# Reading an antibody interface, side chain by side chain

The target was the UPF0235 protein DMENIID0002_01370: MQYMSKIFNYNPNKKLAIIALKVKANAKTNKIGEFVIINNQYHLKLSIKAVPKDGKANDAIVNFLSKEWKICKNNFEIILGHTNILKLLAIKNIELDYLNLHLKHYIHKIEV

The starting antibody Fv was: VH: QITLKESGPTLVKPTQTLTLTCTFSGFSVDDEGVIVSWIRQPPGKALEWLASIDNEDNKHYNPSLKSRLTVTKDTSKNQVVLTMTNMDPVDTATYYCARFIIPLKAYWGQGTLVTVSS VL: DIQMTQSPSSLSTSVGDRVTITCRASQDVSVALAWYQQKPGKAPKLLIYDAEWLQSGVASRFSGSGSGTDFTFTISSLQPEDVATYFCQQLFSDPWTFGQGTKLEIK

A model of the two together, with the target as the first chain:
Amino acid sequence: MQYMSKIFNYNPNKKLAIIALKVKANAKTNKIGEFVIINNQYHLKLSIKAVPKDGKANDAIVNFLSKEWKICKNNFEIILGHTNILKLLAIKNIELDYLNLHLKHYIHKIEV
Amino acid sequence: QITLKESGPTLVKPTQTLTLTCTFSGFSVDDEGVIVSWIRQPPGKALEWLASIDNEDNKHYNPSLKSRLTVTKDTSKNQVVLTMTNMDPVDTATYYCARFIIPLKAYWGQGTLVTVSS
Amino acid sequence: DIQMTQSPSSLSTSVGDRVTITCRASQDVSVALAWYQQKPGKAPKLLIYDAEWLQSGVASRFSGSGSGTDFTFTISSLQPEDVATYFCQQLFSDPWTFGQGTKLEIK
Repeated sequence: MQYMSKIFNYNPNKKLAIIALKVKANAKTNKIGEFVIINNQYHLKLSIKAVPKDGKANDAIVNFLSKEWKICKNNFEIILGHTNILKLLAIKNIELDYLNLHLKHYIHKIEV
Repeated sequence: QITLKESGPTLVKPTQTLTLTCTFSGFSVDDEGVIVSWIRQPPGKALEWLASIDNEDNKHYNPSLKSRLTVTKDTSKNQVVLTMTNMDPVDTATYYCARFIIPLKAYWGQGTLVTVSS
Repeated sequence: DIQMTQSPSSLSTSVGDRVTITCRASQDVSVALAWYQQKPGKAPKLLIYDAEWLQSGVASRFSGSGSGTDFTFTISSLQPEDVATYFCQQLFSDPWTFGQGTKLEIK
């Protein structure tokens, strides 16, 4: 848990996680990439087919992650970077161990 | 080290156009997640956000002032420029430029006082 | 526009006292809220980001809490150098808006 706690912020009293994203909109496929470091903060890379207009990419991110992680869509909220490729995602009512089961798959491949 | 500095006239007459330049170092406005913003503070009053420009050249303006504001960037000069038309004495304030970076940090210039009077 | 209302507008207390300042948003801003310190003639200094996280280099006596519409900023033990105006900022939606500030003084 020490390693994952450096990758995103989690408040156990609120059951709230905050994850930074780097989003490529208008992609050929929806895909979760690996974590990368930008501005000394880990960001989960995402590719999203939706165009980056009128909030469609943001809606598509929530729909995609809800399906992939089996987390209710209403638990997700983009709280910063609504019009930027770097975004901040909040996940409400989430247990840390459940979230870690999904996120740990995205760390291991970066050979720098 | 990240620094921002505001420059421009300190005295402007009513109806004139104000042009302020933010010159910065230690980052580029094209760096991922960077937002450069203009924010003002009338003496003794709350801060008021004016405009922002991001690394993708998206521009955002305070709706109450949008018709008077233009923000542009020149990456090669490390500058962001604010233009505000039809200045009035109520626009007297300290004008700040600030770098916000998604997700975390804000860095502010020292500010420049602009007085609007005859 | 999202209005940010701070309470109190001013506060006078003693060194070593616990200080609490509140900020209420007119709409849900989730945790997209920052707290700043501003001393006379100086630019604002970021203390707390995302409602509760301490900025690097900021003393641990400063803390924040809250989400949604109700936020609290706390100084656990007031120090002489903490005399300043404190204000919140929501960053959830345009226009970014600021609280009117709380002027903190020592008796």

The site combined target strands, carrying Ile18, Ile79 and Leu88, with loops around Asn39 and Asn84. Below, antibody residues are marked VH or VL and unmarked residues belong to the target, all numbered sequentially along each chain. Every structure and change in binding was computed, with nothing measured in the lab. Each candidate was built on, and compared with, the best design so far.

## Around the heavy-chain loops and CDR-L1

The VH His60Phe/VL Ser30Gly candidate was predicted to bind far worse. VH His60 had rested against Thr83, while VL Ser30 hydrogen-bonded to Glu77 and touched Ile79. Losing the serine hydroxyl may have mattered, but the complex could not be modelled reliably, and neither mutation could be singled out.

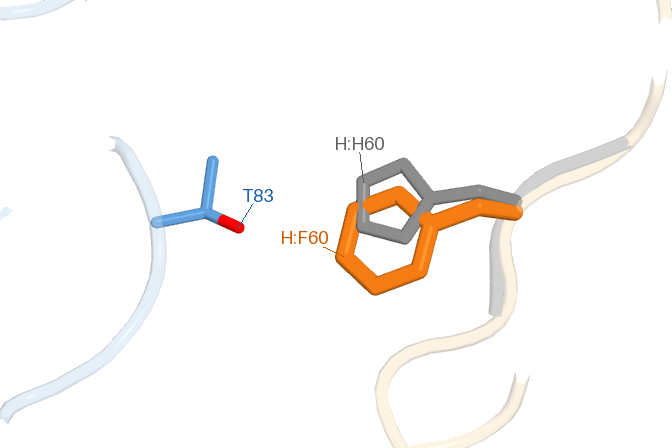
VH His60Phe near Thr83, overlaid on the earlier pose, with the old side chain gray, the new one orange and the target blue. The close-ups each come from a single predicted structure, whose polar contacts are dashed; only those that persist from model to model count as bonds in the text.

For VH Val36Ile, the result was a gain in predicted binding, and the mutation was kept. Neither side chain made steady contact with the target, but VH Arg99 gained a hydrogen bond to Asn39. The extra methyl group may have acted indirectly, by adjusting the antibody's own packing.

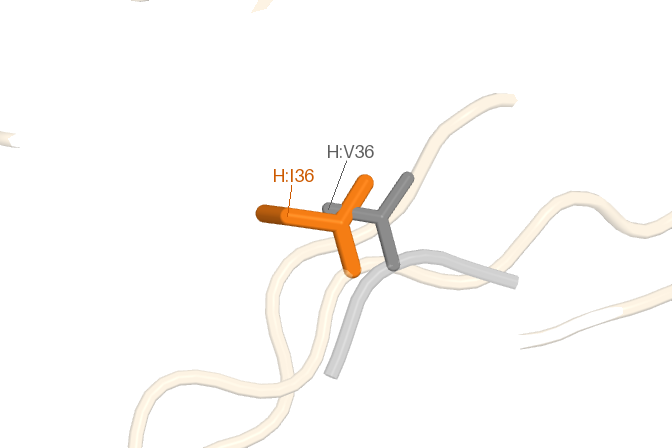
VH Val36Ile, with no target residue near enough to draw.

Carrying VH Ile101Thr/Leu104Pro, the antibody formed a stronger predicted interaction, and both mutations went forward. VH Ile101 had leaned on Asn39, whereas threonine only grazed Asn39 and Leu80. Proline settled against Leu80, where leucine had made no lasting contact, and VH Arg99 lost its bond to Asn39. Either mutation could have supplied the gain.

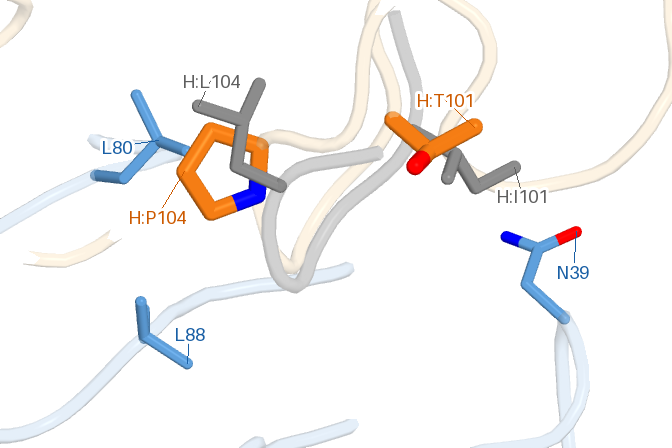
VH Ile101Thr/Leu104Pro with Asn39, Leu80 and Leu88.

## The acidic side chains

With VL Glu52Asp, the complex was expected to form less readily. Aspartate kept the hydrogen bond to Asn11 and the salt bridge to Lys14, but lost glutamate's packing against Asn11. Since the charge was unchanged, side-chain length probably mattered.

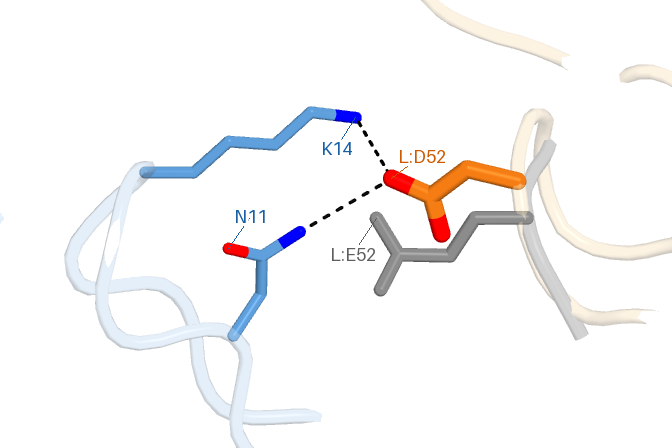
VL Glu52Asp beside Asn11 and Lys14.

VH Asp54Ser left predicted binding essentially undisturbed and was not kept. Aspartate had hydrogen-bonded to Asn84, which serine scarcely reached. That bond seemed dispensable, perhaps because VH Asn55 also engaged Asn84.

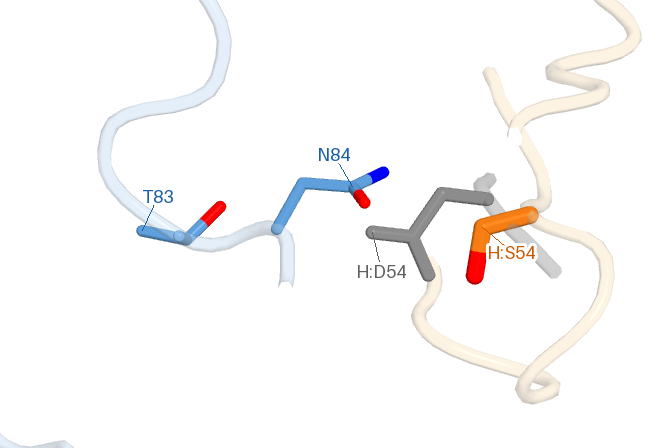
VH Asp54Ser beside Thr83 and Asn84.

The prediction for VH Glu32Phe/His60Tyr was severely compromised binding. VH Glu32 had formed a salt bridge with Lys22, touched Ile38 and bonded through its backbone to Asn39, while VH His60 had hydrogen-bonded to Thr83. The larger rings may have crowded these sites, but no trustworthy pose emerged to show it.

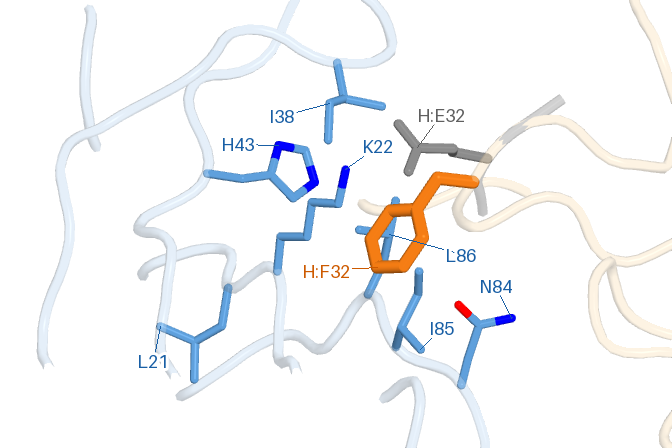
VH Glu32Phe overlaid on the earlier pose, among residues including Lys22, Ile38, Ile85 and Leu86.

## The CDR3 loops and their surroundings

The VL Leu91Asn candidate was predicted to bind about as well as the best design so far, and was set aside. Both side chains only brushed Ile79 and Leu80, so there was probably little hydrophobic contact to lose.

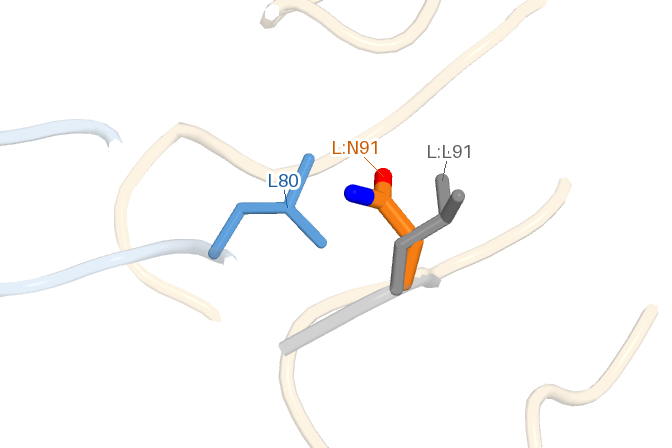
VL Leu91Asn next to Leu80.

For VH Lys105Asp/VL Tyr49His, computed binding improved, and the pair was retained. Neither residue at VH 105 held a steady target contact, and both at VL 49 merely skimmed Asn9. Nearby, VH Pro103 gained packing against His43 and VH Pro104 against Leu88, while VH Ile102 lost a backbone bond to His43. CDR-H3 may have resettled, but direct contacts did not explain the gain.

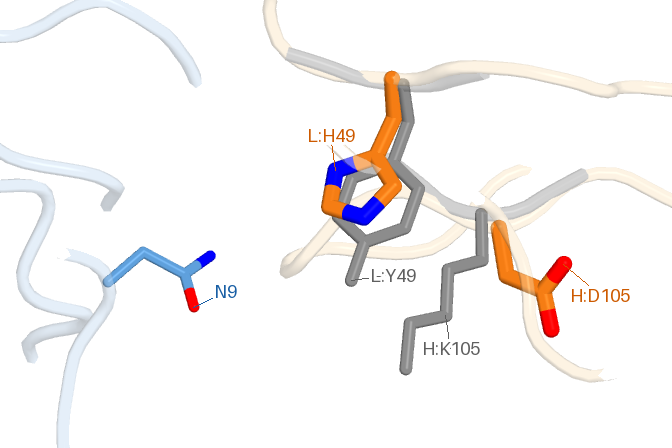
VH Lys105Asp/VL Tyr49His, shown with Asn9.

Carrying VH Glu32Val/VL Phe92Tyr, the antibody roughly matched the best design so far in predicted binding and did not replace it. Valine traded the Lys22 salt bridge for nonpolar contact with Ile85 and Leu86. Tyrosine gained a hydrogen bond to Glu77 but left Ile79, and CDR-H2 lost bonds to Asn84 and Ile85. Gains and losses may have cancelled.

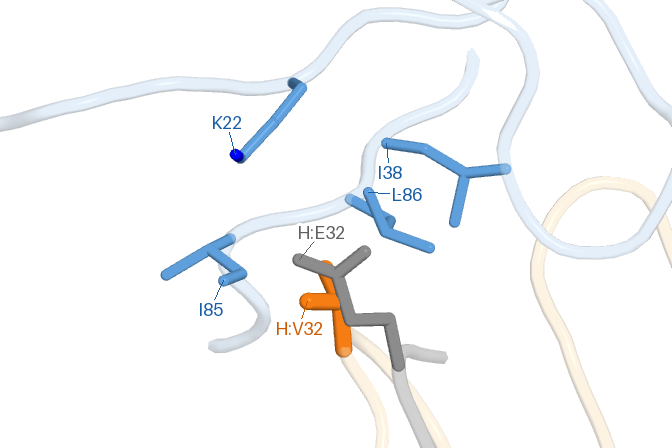
VH Glu32Val with Lys22, Ile38, Ile85 and Leu86.

## The surface around Leu80 and Leu88

With VH Ile102Phe, the complex was expected to form far less readily. Isoleucine had nestled among Leu80, Asn84, Leu86 and Lys87, its backbone bonded to Asn39. Phenylalanine reached Gly81 but lost Lys87 and the Asn39 bond, while CDR-H2 lost hydrogen bonds to Asn84 and Ile85. The ring probably fitted poorly enough to disturb its neighbours.

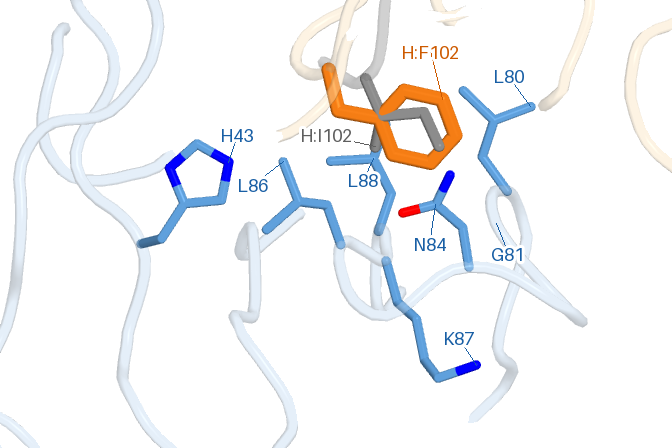
VH Ile102Phe amid residues including Leu80, Gly81, Asn84, Leu86 and Lys87.

VH Ile102Tyr/VL Ser30Trp badly undermined the modelled interaction. Tyrosine gave up packing against Asn84 and Lys87, and CDR-H2 again lost hydrogen bonds. Tryptophan exchanged serine's bond to Glu77 for broad contact with Phe76, Glu77, Ile79, Ala90 and Lys92. The result was consistent with rings being unwelcome at VH 102, though tryptophan may have contributed.

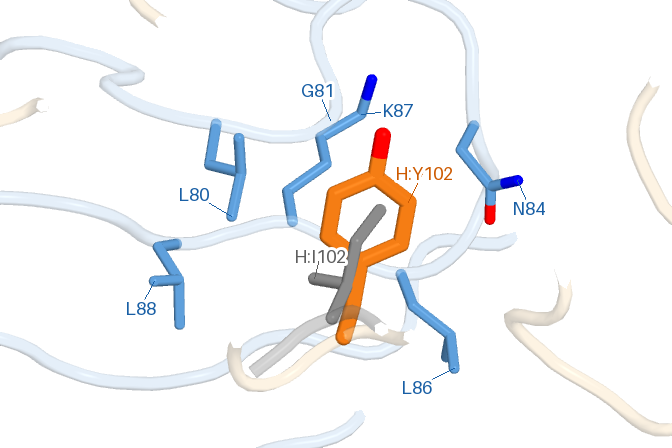
VH Ile102Tyr with neighbours including Leu80, Asn84, Leu86 and Lys87.

With VL Asp50Phe, binding would probably be much poorer, according to the prediction. Aspartate had touched Ile18, and phenylalanine added Ile79, Leu80 and Leu88, seemingly suitable partners. However, VL Glu52 lost its packing against Asn11, as did VL Trp53 against Tyr10, suggesting that the bulk displaced the rest of CDR-L2.

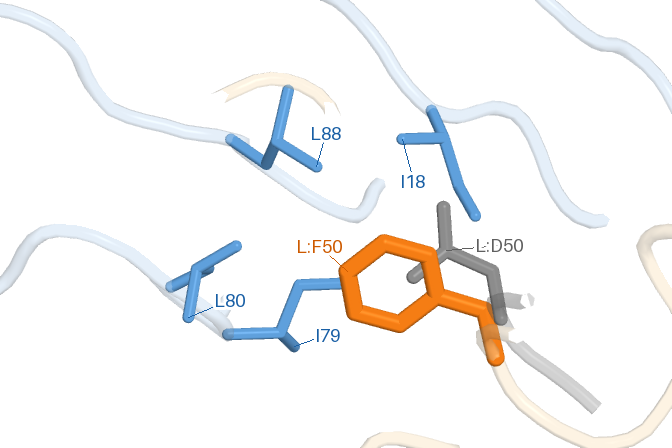
VL Asp50Phe with Ile18, Ile79, Leu80 and Leu88.

The VH Pro103Val/VL Glu52Asp candidate was predicted to bind far worse. Proline had lain against Gln41, His43 and Leu88, and glutamate against Asn11 and Lys14. The new contacts could not be assigned with confidence. VL Glu52Asp alone had cost less in an earlier background, so losing proline's rigid ring plausibly added to the damage.

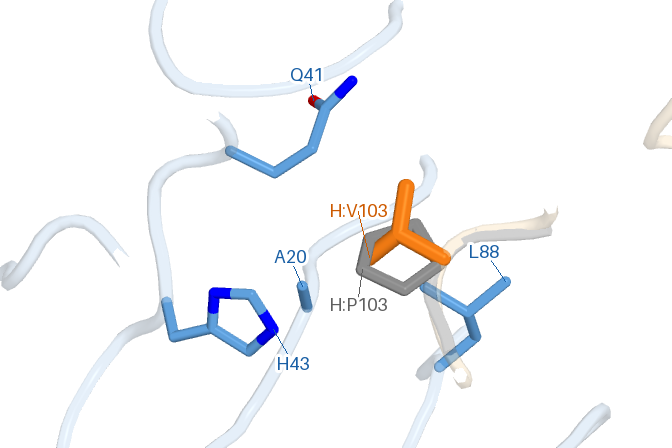
VH Pro103Val overlaid on the earlier pose, with Ala20, Gln41, His43 and Leu88.

## The CDR2 loops and neighbouring positions

For VH Asn55Thr/VL Trp53Asn, the result was a loss in predicted binding. Threonine did not keep the hydrogen bond to Asn84. At VL 53, tryptophan's broad face had covered Asn9 and Tyr10, whereas asparagine hardly met Asn9 and Ile18. Either loss could have been responsible.

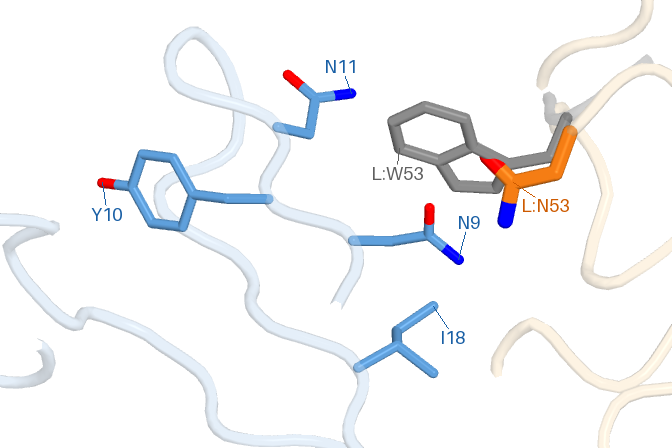
VL Trp53Asn with Asn9, Tyr10, Asn11 and Ile18.

Carrying VH Pro104Leu, which restored the starting residue, the antibody formed a stronger predicted interaction and became the best design so far. Proline had pressed against Leu80 and Leu88, yet leucine only grazed Leu80. Elsewhere, VH Ile102 reached Gly81 and VL Ala32 met Ile79, so a freer backbone may have improved the overall fit. This hinted that VH Ile101Thr drove the earlier paired gain, although the background had since changed.

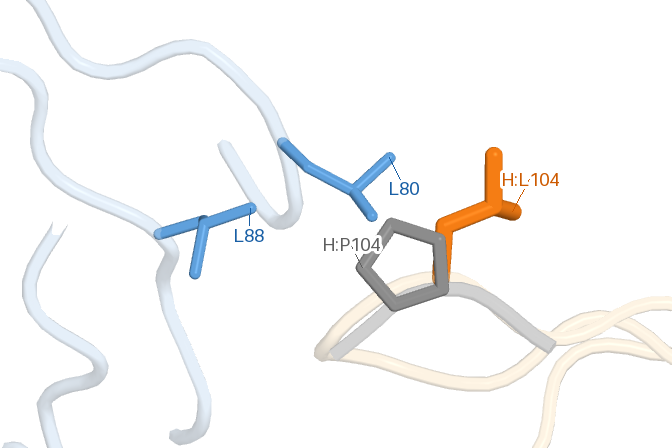
VH Pro104Leu beside Leu80 and Leu88.

With VH His60Pro, the complex was expected to form about as readily, and histidine stayed. Proline gave up both the hydrogen bond and the packing with Thr83. Those contacts apparently counted for little, making their loss alone an unlikely explanation for the earlier candidates with phenylalanine or tyrosine here.

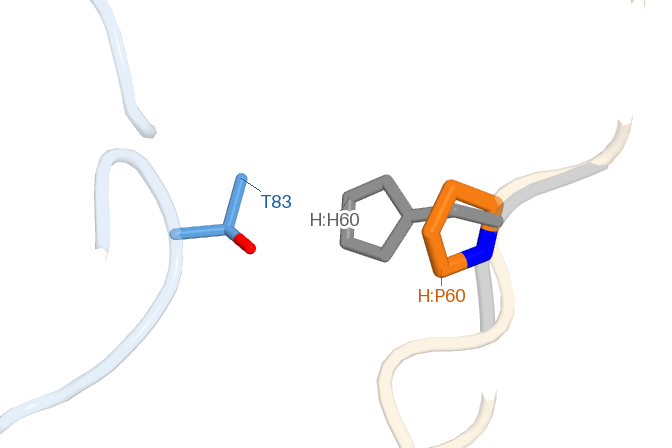
VH His60Pro near Thr83.

VH Glu32Thr/VL Trp53His sharply weakened the predicted interaction. Threonine, like valine before it, swapped the Lys22 salt bridge for contact with Ile85 and Leu86. Histidine kept Asn9 but lost Tyr10. Because the valine candidate had held level, the smaller ring at VL 53 was a plausible cause, though it was never tested alone.

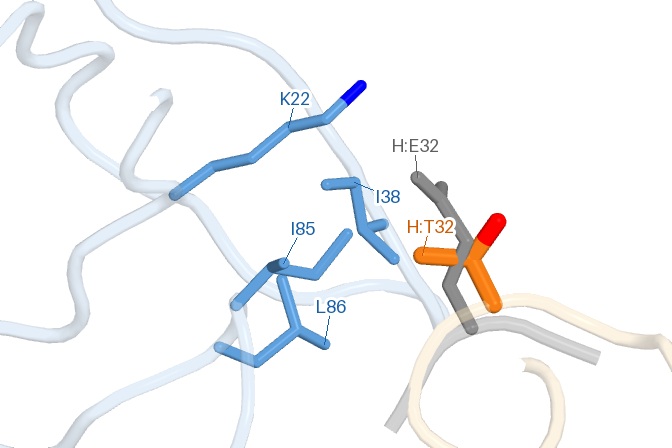
VH Glu32Thr with Lys22, Ile38, Ile85 and Leu86.

## The whole interface

The best design overall carried VH Val36Ile/Ile101Thr/Lys105Asp and VL Tyr49His. It had a confidently modelled interface and was predicted to bind far better than the start.

Its sequence was: VH: QITLKESGPTLVKPTQTLTLTCTFSGFSVDDEGVIISWIRQPPGKALEWLASIDNEDNKHYNPSLKSRLTVTKDTSKNQVVLTMTNMDPVDTATYYCARFTIPLDAYWGQGTLVTVSS VL: DIQMTQSPSSLSTSVGDRVTITCRASQDVSVALAWYQQKPGKAPKLLIHDAEWLQSGVASRFSGSGSGTDFTFTISSLQPEDVATYFCQQLFSDPWTFGQGTKLEIK

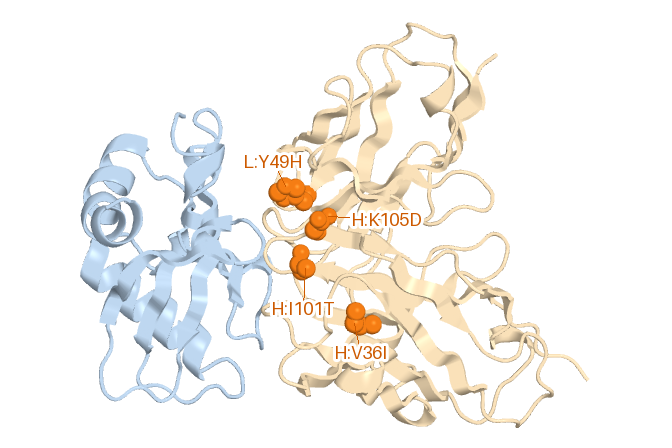
The final complex, with the target pale blue, the antibody pale orange and side chains that differ from the start as orange spheres.

The predictions favored a compact hydrophobic centre: branched VH Ile102 against Leu80, Leu86 and Lys87, and probably rigid VH Pro103 against Gln41 and Leu88. They also preferred a long acidic side chain at VL 52 for Asn11 and Lys14. Paired mutations gave more tentative support to a broad ring at VL 53 and hydrogen-bonding side chains at VL 30 and VH 55. VH 54, VH 60 and VL 91 tolerated some change, and the VH Glu32 salt bridge appeared replaceable in one pairing.

The changes to avoid were aromatic rings at VH 102 and VL 50, even where they reached more of the target. The retained mutations all lay at positions with little or no direct contact in their new form, so the predictions favored preserving the main contact residues while tuning those that support them.